Nanobody Substitutions Against a PadR Family Regulator: Worked Problems

The target is a PadR family transcriptional regulator from a Gemmatimonadota bacterium, possibly one domain of it. PadR proteins typically bind DNA through a winged helix-turn-helix fold.

Target sequence: MGKYLLGEFEHLVLLTIIRLGDSAYGVSITNDLTAQTGKEVAQAATYLTLRRLEEKGWITGSAGEATAKRGGRVKRYYRITHAGLARVKESRDTLLSMWSGIGEQLS

The binder is a nanobody of 115 residues, numbered sequentially along its chain.

Starting nanobody: QVQLQESGGGLVQAGGSLRLSCAVSGITVSDAFTYWYRQAPGKQRELVAIIDTNGGADYADSAKGRFTISRDNTKNTVYLQMDNLKPEDTAVYYCNAEEGGVDYWGQGTQVTVSS

Co-folded model of the target and the binder:
């Protein structure tokens, strides 16, 4: 069961990539995860997850153009694929279904 | 010119240990994200470990608790300490560094774990 759903951190990383749009790269993803979750997120954990998601074909990475402001350093930007989006929607729908009817018990 | 050269592979008995080295030239390892990958015959290459620019590390589930990635900035070298080796750890191990959005790969070093 769990093998066919996104891991919790994978899910969060994919959501962050969607939220960041054209600005999704390793550092910005890590910073947004920290900001949105209120938890310390290590860059190593983010980059490990990004490589796995890319290998699964759920995201794509591409080199961005260098900018003069940063001395011409290139960043690897990420975008979600159709397959990745399908996995996010499937995981969301499963979780929403499981949340159904238990809200009062959690109050 | 950027070059990564793995070494330290070999034949070892199950339960044994090996330390792999990735000697890097042409870039500074502390400015790079460095990964260890492995590929067993007939299988897809899999990510094993990462060390980030700040020295933070993370591991695949299969490596956690048994493998340790580290970096020596004075030697410009990244290491993978592999303990309690199992036959399923048999693979070619590759060093990969990402710097400035560009990936650099080594040639690989064979690790063979006999039962």
């Amino acid at each position: 069961m769990g093998k066919y759903l996104l891991g919790e951190f994978e899910h969060l990383v994919l959501l962050t990539i969607i939220r960041l749009g054209d600005s999704a790269y390793g550092v910005s993803i890590t910073n947004d995860l920290t900001a949105q979750t209120g938890k310390e997120v290590a860059q190593a954990a983010t980059y490990l997850t990004l490589r796995r998601l890319e290998e699964k074909g759920w995201i794509t990475g591409s080199a961005g153009e260098a900018t003069a402001k940063r001395g011409g350093r290139v960043k690897r930007y990420y975008r979600i694929t159709h397959a990745g989006l399908a996995r996010v929607k499937e995981s969301r729908d499963t979780l929403l279904s499981m949340w159904s009817g238990i809200g009062e018990q959690l109050s | 010119q950027v070059q990564l050269q793995e070494s330290g592979g070999g034949l070892v008995q199950a339960g044994g240990s090996l330390r792999l080295s990735c000697a890097v030239s042409g870039i500074t390892v502390s400015d790079a994200f460095t990964y260890w990958y492995r590929q067993a015959p007939g299988k897809q290459r899999e990510l094993v470990a990462i060390i980030d620019t700040n020295g933070g590390a993370d591991y695949a589930d299969s490596a956690k608790g048994r493998f340790t990635i580290s970096r020596d900035n004075t030697k410009n070298t990244v290491y993978l300490q592999m303990d309690n080796l199992k036959p399923e750890d048999t693979a070619v191990y590759y060093c990969n560094a990402e710097e400035g959005g560009v990936d650099y790969w080594g040639q690989g070093t064979q690790v063979t774990v006999s039962s």

The site combines a helix face (Q43, A44, A45, Y47, L48, R51, R52, E55) with a nearby strand and loop region (S62, A63, V74, K75, R76, Y78). The helix offers small and greasy side chains at one end and the positive charge of R51 further along. Structures and binding outcomes here are all computed from models of the complex; none is measured.

Each candidate is compared with the parent sequence, meaning the best design so far. The first parent is the starting nanobody.

1. Can you tell me whether Y35→E, G56→F and E99→Q together improve or worsen predicted binding to the target? In the parent sequence, Y35 (CDR1) packs against target R51 and hydrogen-bonds to it. G56 (CDR2) only grazes A44, and E99 (CDR3) only grazes R73.
Result: They worsen it, by a wide predicted margin, so the parent sequence stays. The model finds no dependable placement for the new side chains. A likely factor is that glutamate, though its charge suits R51, lacks tyrosine's aromatic ring.

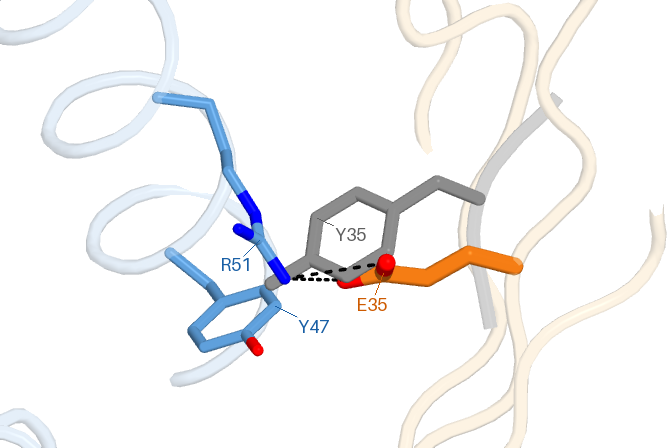
Y35→E near target Y47 and R51, with the old side chain gray, the new one orange and the target's residues blue. The close-ups each come from a single predicted structure, whose polar contacts are dashed; the text counts only contacts that most of the models share.

2. Would D31→T, D52→N and Y59→N strengthen how the binder is predicted to grip the target? D31 (CDR1) lies close to target R73 with little contact. D52 (CDR2) packs on Q43 and A44, and its side chain hydrogen-bonds to the backbone of A44. Y59 (CDR2) makes slight contact with L48 and R52.
Result: No, the predicted grip weakens greatly, and the parent sequence is unchanged. The new contacts cannot be read with confidence. Losing two negative charges near a positively charged surface may contribute.

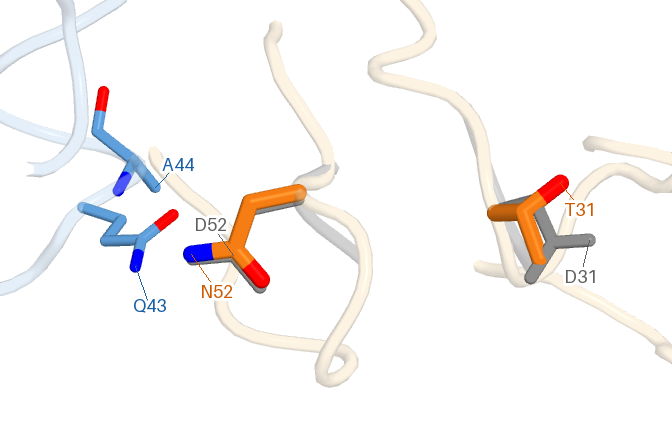
D52→N and D31→T laid onto the earlier design's pose, with target Q43 and A44.

3. Is the predicted binding higher or lower after F33→M, I50→A and G56→T? F33 (CDR1) packs on target Q43 and Y47. I50 (CDR2) packs on A44, Y47 and L48, while G56 has only a light touch on A44.
Result: Higher, by a plain predicted step, and this candidate becomes the parent sequence. M33 keeps Y47, A50 is left with slight contact to A44 and L48, and T56 reaches A42. Elsewhere, Y35 now packs on Y47, D52 hydrogen-bonds to the backbone of Q43, and G101 pairs backbone to backbone with V74. Since position 50 loses contact, the gain probably comes from the other changes, though no single substitution can be credited.

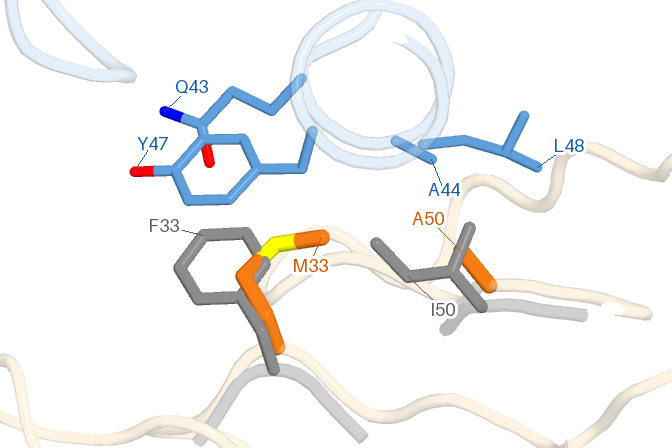
F33→M and I50→A beside target Q43, A44, Y47 and L48.

4. Is the combination N54→S, T56→R and A57→I bad news for predicted binding? All three sit in CDR2. N54 has no lasting contact with the target, T56 packs on target A42, and A57 just meets A44.
Result: Yes, predicted binding suffers badly, and the parent sequence is kept. The modeled positions of the new residues are too uncertain to interpret. A plausible reason is size: arginine and isoleucine are much bulkier than the residues they replace.

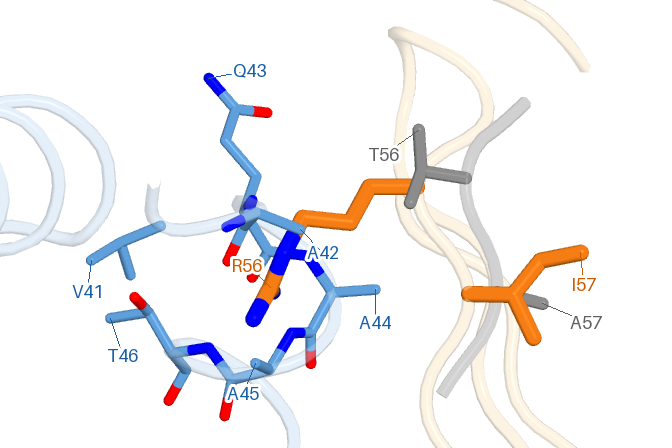
T56→R and A57→I laid onto the earlier design's pose, near target V41, A42, Q43, A44, A45 and T46.

5. Can you tell me whether A50→I and G101→T improve or worsen predicted binding? A50 (CDR2) makes slight contact with target A44 and L48. G101 (CDR3) pairs backbone to backbone with V74.
Result: They improve it, by a plain predicted step, and the candidate becomes the parent sequence. I50 packs on A44, Y47 and L48 again, and T101 packs on A63, V74, K75 and R76. Some contacts disappear: Y35 with Y47, L47 with R51, and D58 with A45. The likely reason is that both new side chains are larger and cover more of the target, but their shares cannot be separated.

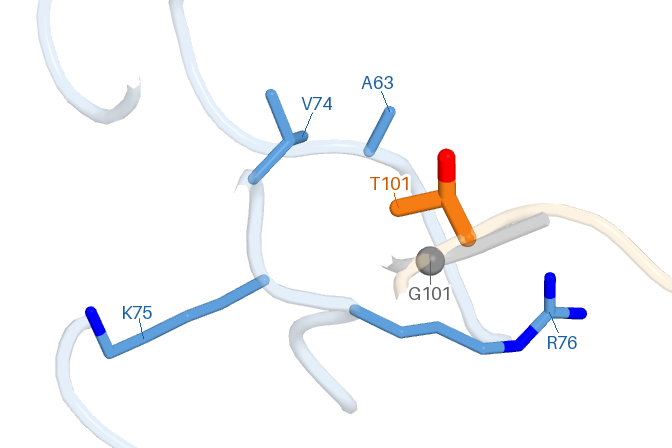
G101→T beside target A63, V74, K75 and R76.

6. Would M33→I, D52→I and D58→A strengthen the predicted grip? M33 packs on target Q43 and Y47. D52 packs on Q43 and A44 and hydrogen-bonds to the backbone of A44. D58 (CDR2) packs on A44.
Result: Yes, predicted binding strengthens plainly, and this candidate becomes the parent sequence. I33 packs on Y47, I52 on Q43, A44 and Y47, and A58 on A44 and L48. Framework Y37 gains packing and a hydrogen bond with E55, and L47 packs on R51. In exchange, I50 loses A44, T56 loses A42 and T101 loses K75. Probably the nonpolar replacements for two aspartates suit the greasy helix face better, though the three changes arrive together.

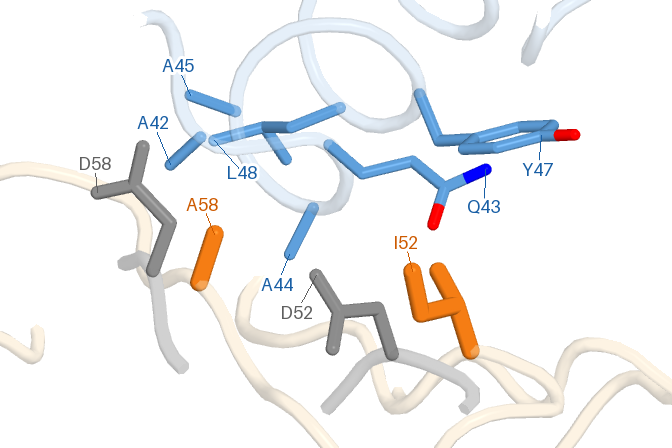
D52→I and D58→A around target A42, Q43, A44, A45, Y47 and L48.

7. Is predicted binding higher or lower after Y35→M and D103→V? Y35 packs on target R51, and D103 (CDR3) forms a salt bridge with the same arginine.
Result: Lower, by a large predicted margin; the parent sequence stays. M35 still packs on R51, but V103 has no steady contact, and N96 loses its hydrogen bond to R51. The likeliest reason is that uncharged valine cannot replace the salt bridge, although the loss of tyrosine may matter too.

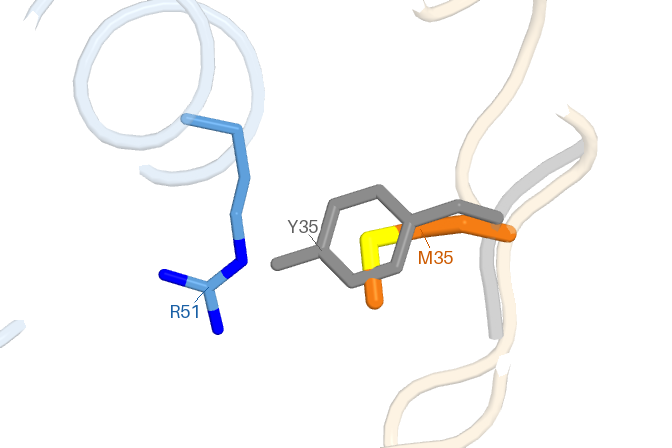
Y35→M beside target R51.

8. Is it bad news for predicted binding to make I52→V, A57→W and N96→Y? I52 packs on target Q43, A44 and Y47. A57 skims A44, and N96 (CDR3) hydrogen-bonds to R51.
Result: Yes, predicted binding falls sharply, and the parent sequence remains. V52 keeps A44 and Y47 but not Q43, and W57 adds little despite its size. Y96 both packs on R51 and hydrogen-bonds to it, yet E98 and D103 lose their salt bridges with R51, and T101 loses its backbone hydrogen bond to R76. Perhaps the bulkier Y96 crowds the acids away from the arginine.

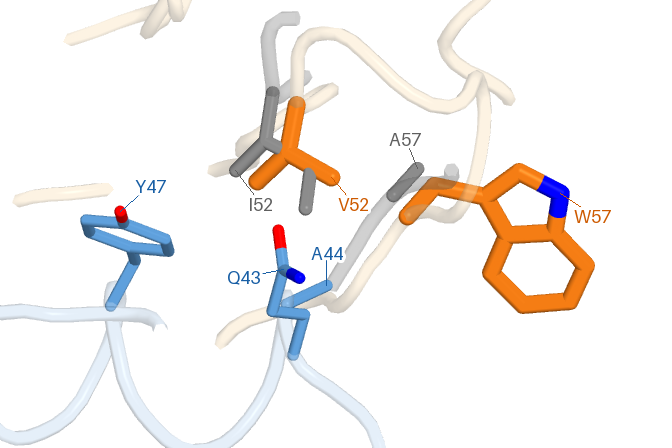
I52→V and A57→W near target Q43, A44 and Y47.

9. Can you tell me whether I33→L, Y35→P and E98→T improve or worsen predicted binding? I33 packs on target Y47 and Y35 on R51. E98 (CDR3) forms a salt bridge with R51 and packs on R76.
Result: They worsen it, by a wide predicted margin, leaving the parent sequence in place. The interface is not modeled reliably enough to list new contacts. Threonine carries no charge to pair with R51, which may be part of the cause.

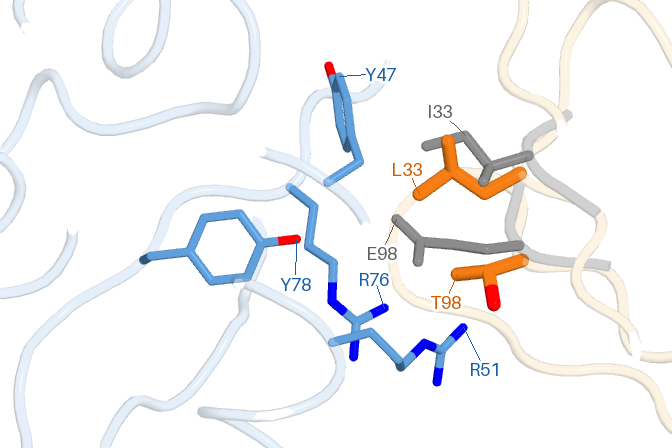
E98→T and I33→L laid onto the earlier design's pose, with target Y47, R51, R76 and Y78.

10. Would I52→D, A58→D and T101→S strengthen the predicted grip? I52 packs on target Q43, A44 and Y47, and A58 on A44 and L48. T101 packs on S62, A63 and R76, with a backbone hydrogen bond to R76.
Result: No, the predicted grip weakens plainly, though not drastically, and the parent sequence stays. D52 packs on Q43 and A44 and hydrogen-bonds to the backbone of A44, while D58 packs on L48. S101 trades S62 for V74, pairs with V74 through its backbone and keeps its backbone bond to R76. I50 regains A44, and T53 hydrogen-bonds to Q43, but Y37 loses E55 and L47 loses R51. Charged aspartates are probably a poorer match for the greasy helix face, despite the added hydrogen bonds.

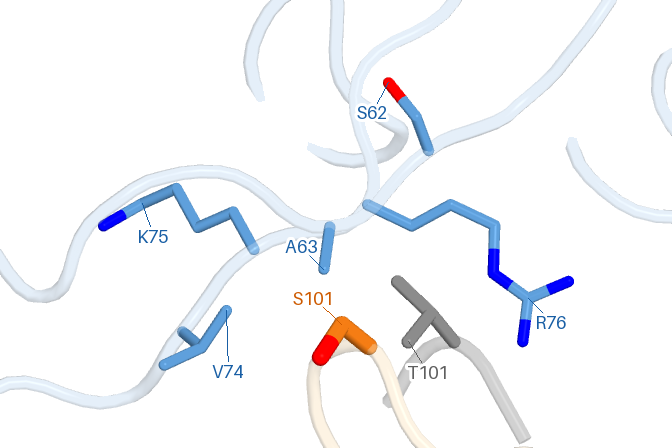
T101→S beside target S62, A63, V74, K75 and R76.

11. Is predicted binding higher or lower after I52→V, E98→D and G100→S? I52 covers target Q43, A44 and Y47. E98 has its salt bridge with R51 and packing on R76, and G100 (CDR3) lightly meets V74 and R76.
Result: Much lower, by prediction, and the parent sequence is retained. No trustworthy set of new contacts emerges. Aspartate keeps the negative charge but is shorter than glutamate, so its reach toward R51 may suffer.

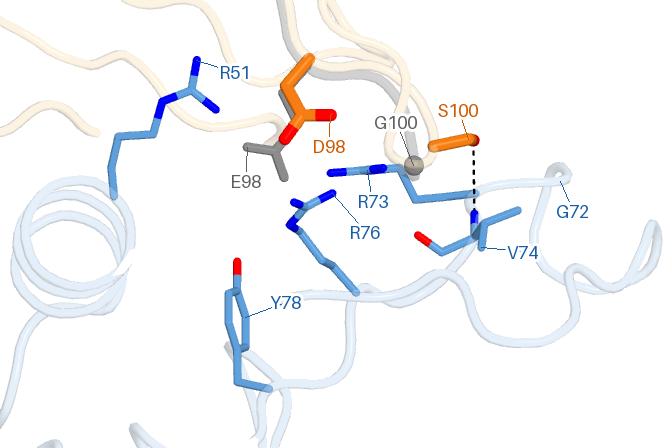
E98→D and G100→S near target R51, G72, R73, V74, R76 and Y78.

12. Is the pair Y35→W and I52→V bad news for predicted binding? Y35 packs on target R51, and I52 on Q43, A44 and Y47.
Result: Yes, predicted binding drops heavily, and the parent sequence stands. W35 gains contact, packing on Y47, L48 and R51, and V52 keeps all three of its partners. Yet Y37 loses its packing on E55, N96 its hydrogen bond to R51, and E98 its packing on R76. Tryptophan's extra bulk may disturb these neighbors.

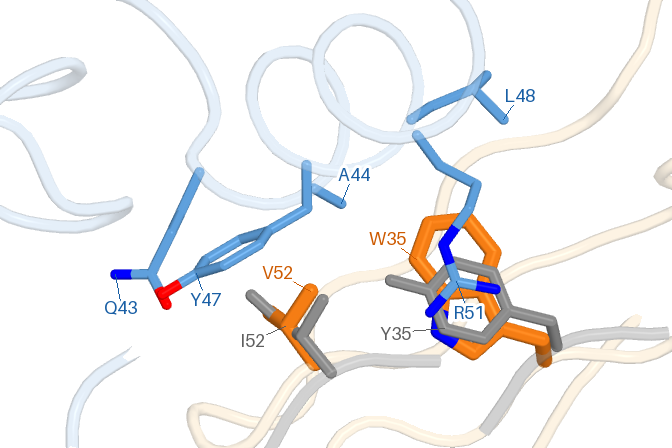
I52→V and Y35→W around target Q43, A44, Y47, L48 and R51.

13. Can you tell me whether I50→Q and Y59→L improve or worsen predicted binding? I50 packs on target Y47 and L48, while Y59 has slight contact with L48.
Result: They worsen it, by a large predicted margin, so the parent sequence holds. The model leaves the new arrangement unresolved. Glutamine's polar end is probably a poor match for L48 and the ring of Y47.

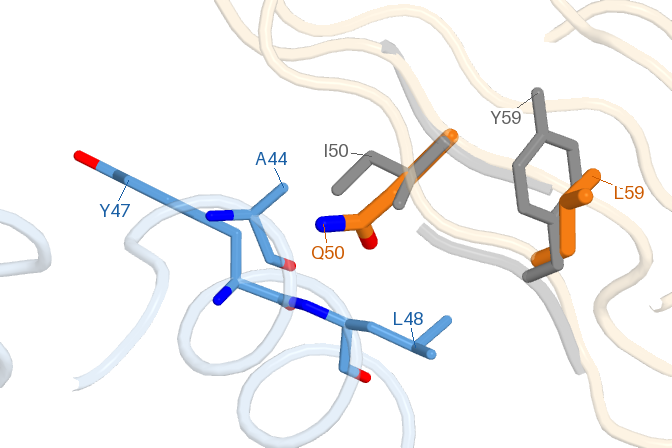
I50→Q and Y59→L laid onto the earlier design's pose, with target A44, Y47 and L48.

14. Would Y35→R and D103→K strengthen the predicted grip? Y35 packs on target R51, and D103 holds a salt bridge with it.
Result: No, the predicted grip weakens severely, and the parent sequence is unchanged. New contacts cannot be assigned with confidence. Like charges repel, so placing two positive residues near R51 is a likely problem.

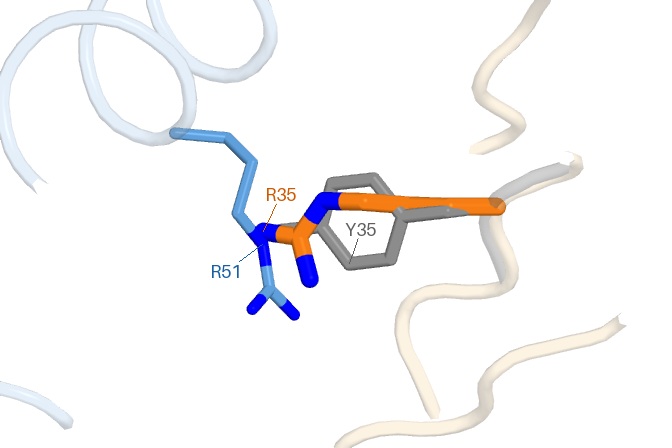
Y35→R laid onto the earlier design's pose, beside target R51.

15. Is predicted binding higher or lower after T56→A, E98→Y and T101→P? T56 has marginal contact with target A44. E98 pairs with R51 and packs on R76; T101 packs on S62, A63 and R76 and makes a backbone hydrogen bond to R76.
Result: Far lower, by prediction, and the parent sequence remains. A56 is as marginal as before, Y98 keeps only R76, and P101 has no lasting contact. Uncharged tyrosine cannot maintain the salt bridge, which probably adds to the loss of the position 101 contacts.

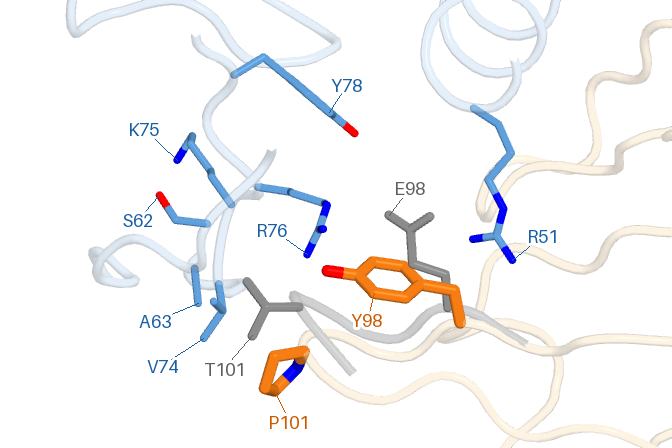
E98→Y and T101→P near target R51, S62, A63, V74, K75, R76 and Y78.

16. Is it bad news for predicted binding to make Y35→E, T56→Y and N96→Y? Y35 packs on target R51, T56 just reaches A44, and N96 hydrogen-bonds to R51.
Result: Yes, predicted binding declines steeply; the parent sequence stays. The modeled interface is too unsure to show what replaces the old contacts. Two added tyrosines bring considerable bulk, which may be hard to accommodate.

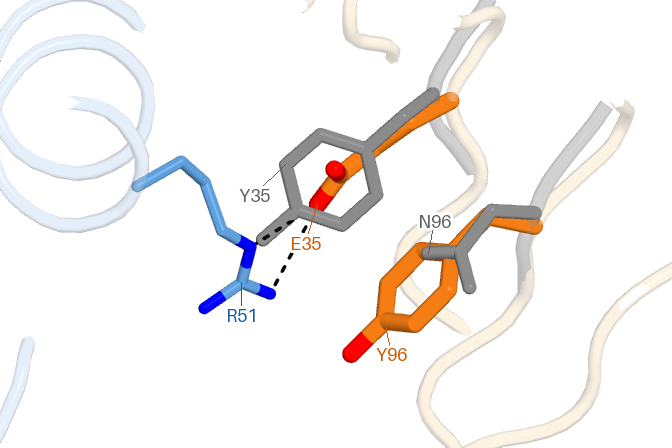
Y35→E and N96→Y beside target R51.

17. Can you tell me whether I50→T, T56→S and N96→D improve or worsen predicted binding? I50 packs on target Y47 and L48, T56 has a faint contact with A44, and N96 hydrogen-bonds to R51.
Result: They worsen it, by a plain rather than large predicted step, and the parent sequence is kept. T50 retains L48 but loses Y47, and S56 is little changed. D96 forms a salt bridge with R51, and Y37 now packs on R51. The smaller, more polar threonine is a likely weak point, one the added salt bridge does not offset.

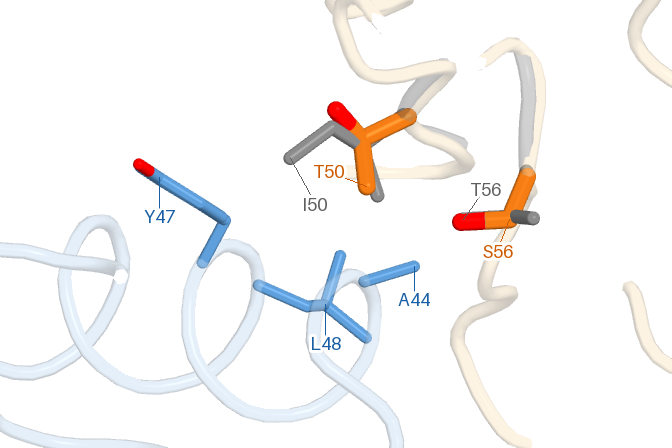
I50→T and T56→S near target A44, Y47 and L48.

18. Would A58→D, E98→D and T101→S strengthen the predicted grip? A58 packs on target A44 and L48. E98 has its salt bridge with R51 and packing on R76, and T101 packs on S62, A63 and R76 with a backbone hydrogen bond to R76.
Result: No, the predicted grip weakens by a wide margin, and the parent sequence stays. The new contacts are not dependable. A charge at position 58, facing alanine and leucine, is one probable cost.

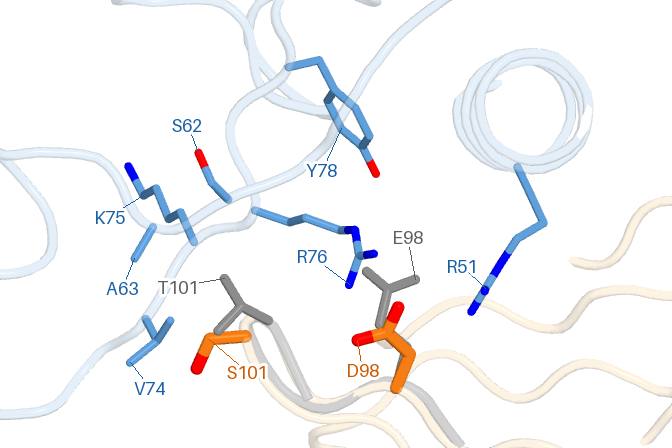
T101→S and E98→D laid onto the earlier design's pose, with target R51, S62, A63, V74, K75, R76 and Y78.

The best design overall is the candidate from problem 6, predicted to bind far better than the starting nanobody. It differs from the start by F33→I, D52→I, G56→T, D58→A and G101→T.

Final nanobody: QVQLQESGGGLVQAGGSLRLSCAVSGITVSDAITYWYRQAPGKQRELVAIIITNGTAAYADSAKGRFTISRDNTKNTVYLQMDNLKPEDTAVYYCNAEEGTVDYWGQGTQVTVSS

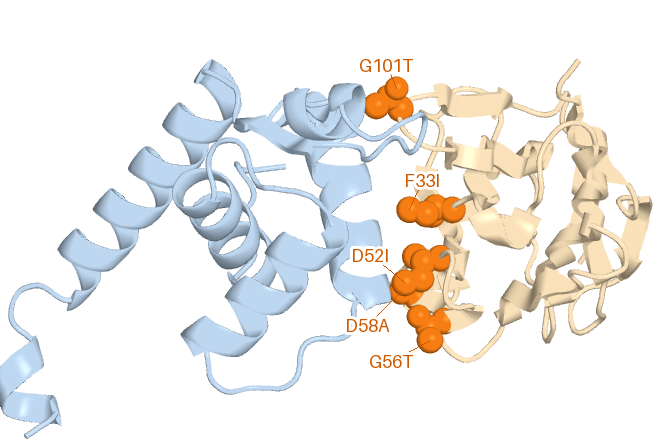
The whole final complex, with the target pale blue, the binder pale orange and the side chains that differ from the start shown as orange spheres.

What does this target want from a binder? The predictions favor three kinds of contact, with the caution that every candidate changes several residues at once.

Against the helix face of A44, Y47 and L48, they favor nonpolar side chains: isoleucine at binder positions 33, 50 and 52, and alanine at 58. Aspartate at 52 and 58 accompanies weaker predictions, as do threonine and glutamine at 50. Alanine at 50 does appear in one improved candidate, so that position is not absolute. Valine at 52 occurs only in losing combinations, so its own effect is unknown.

Around target R51, they favor acids at 98 and 103, asparagine at 96 and tyrosine at 35. Every replacement tried at these positions accompanies a weaker prediction, even when it keeps contact with R51 or adds to it. Avoid positive charge here, and do not assume that a larger ring or an extra acid will help.

Along the loop side, threonine at 101 is favored for its reach to S62, A63 and R76. Proline loses that contact in the model, while serine keeps much of it but appears only alongside other changes. At 56, threonine is present in the best design, but its contact there is slight and its importance remains unclear.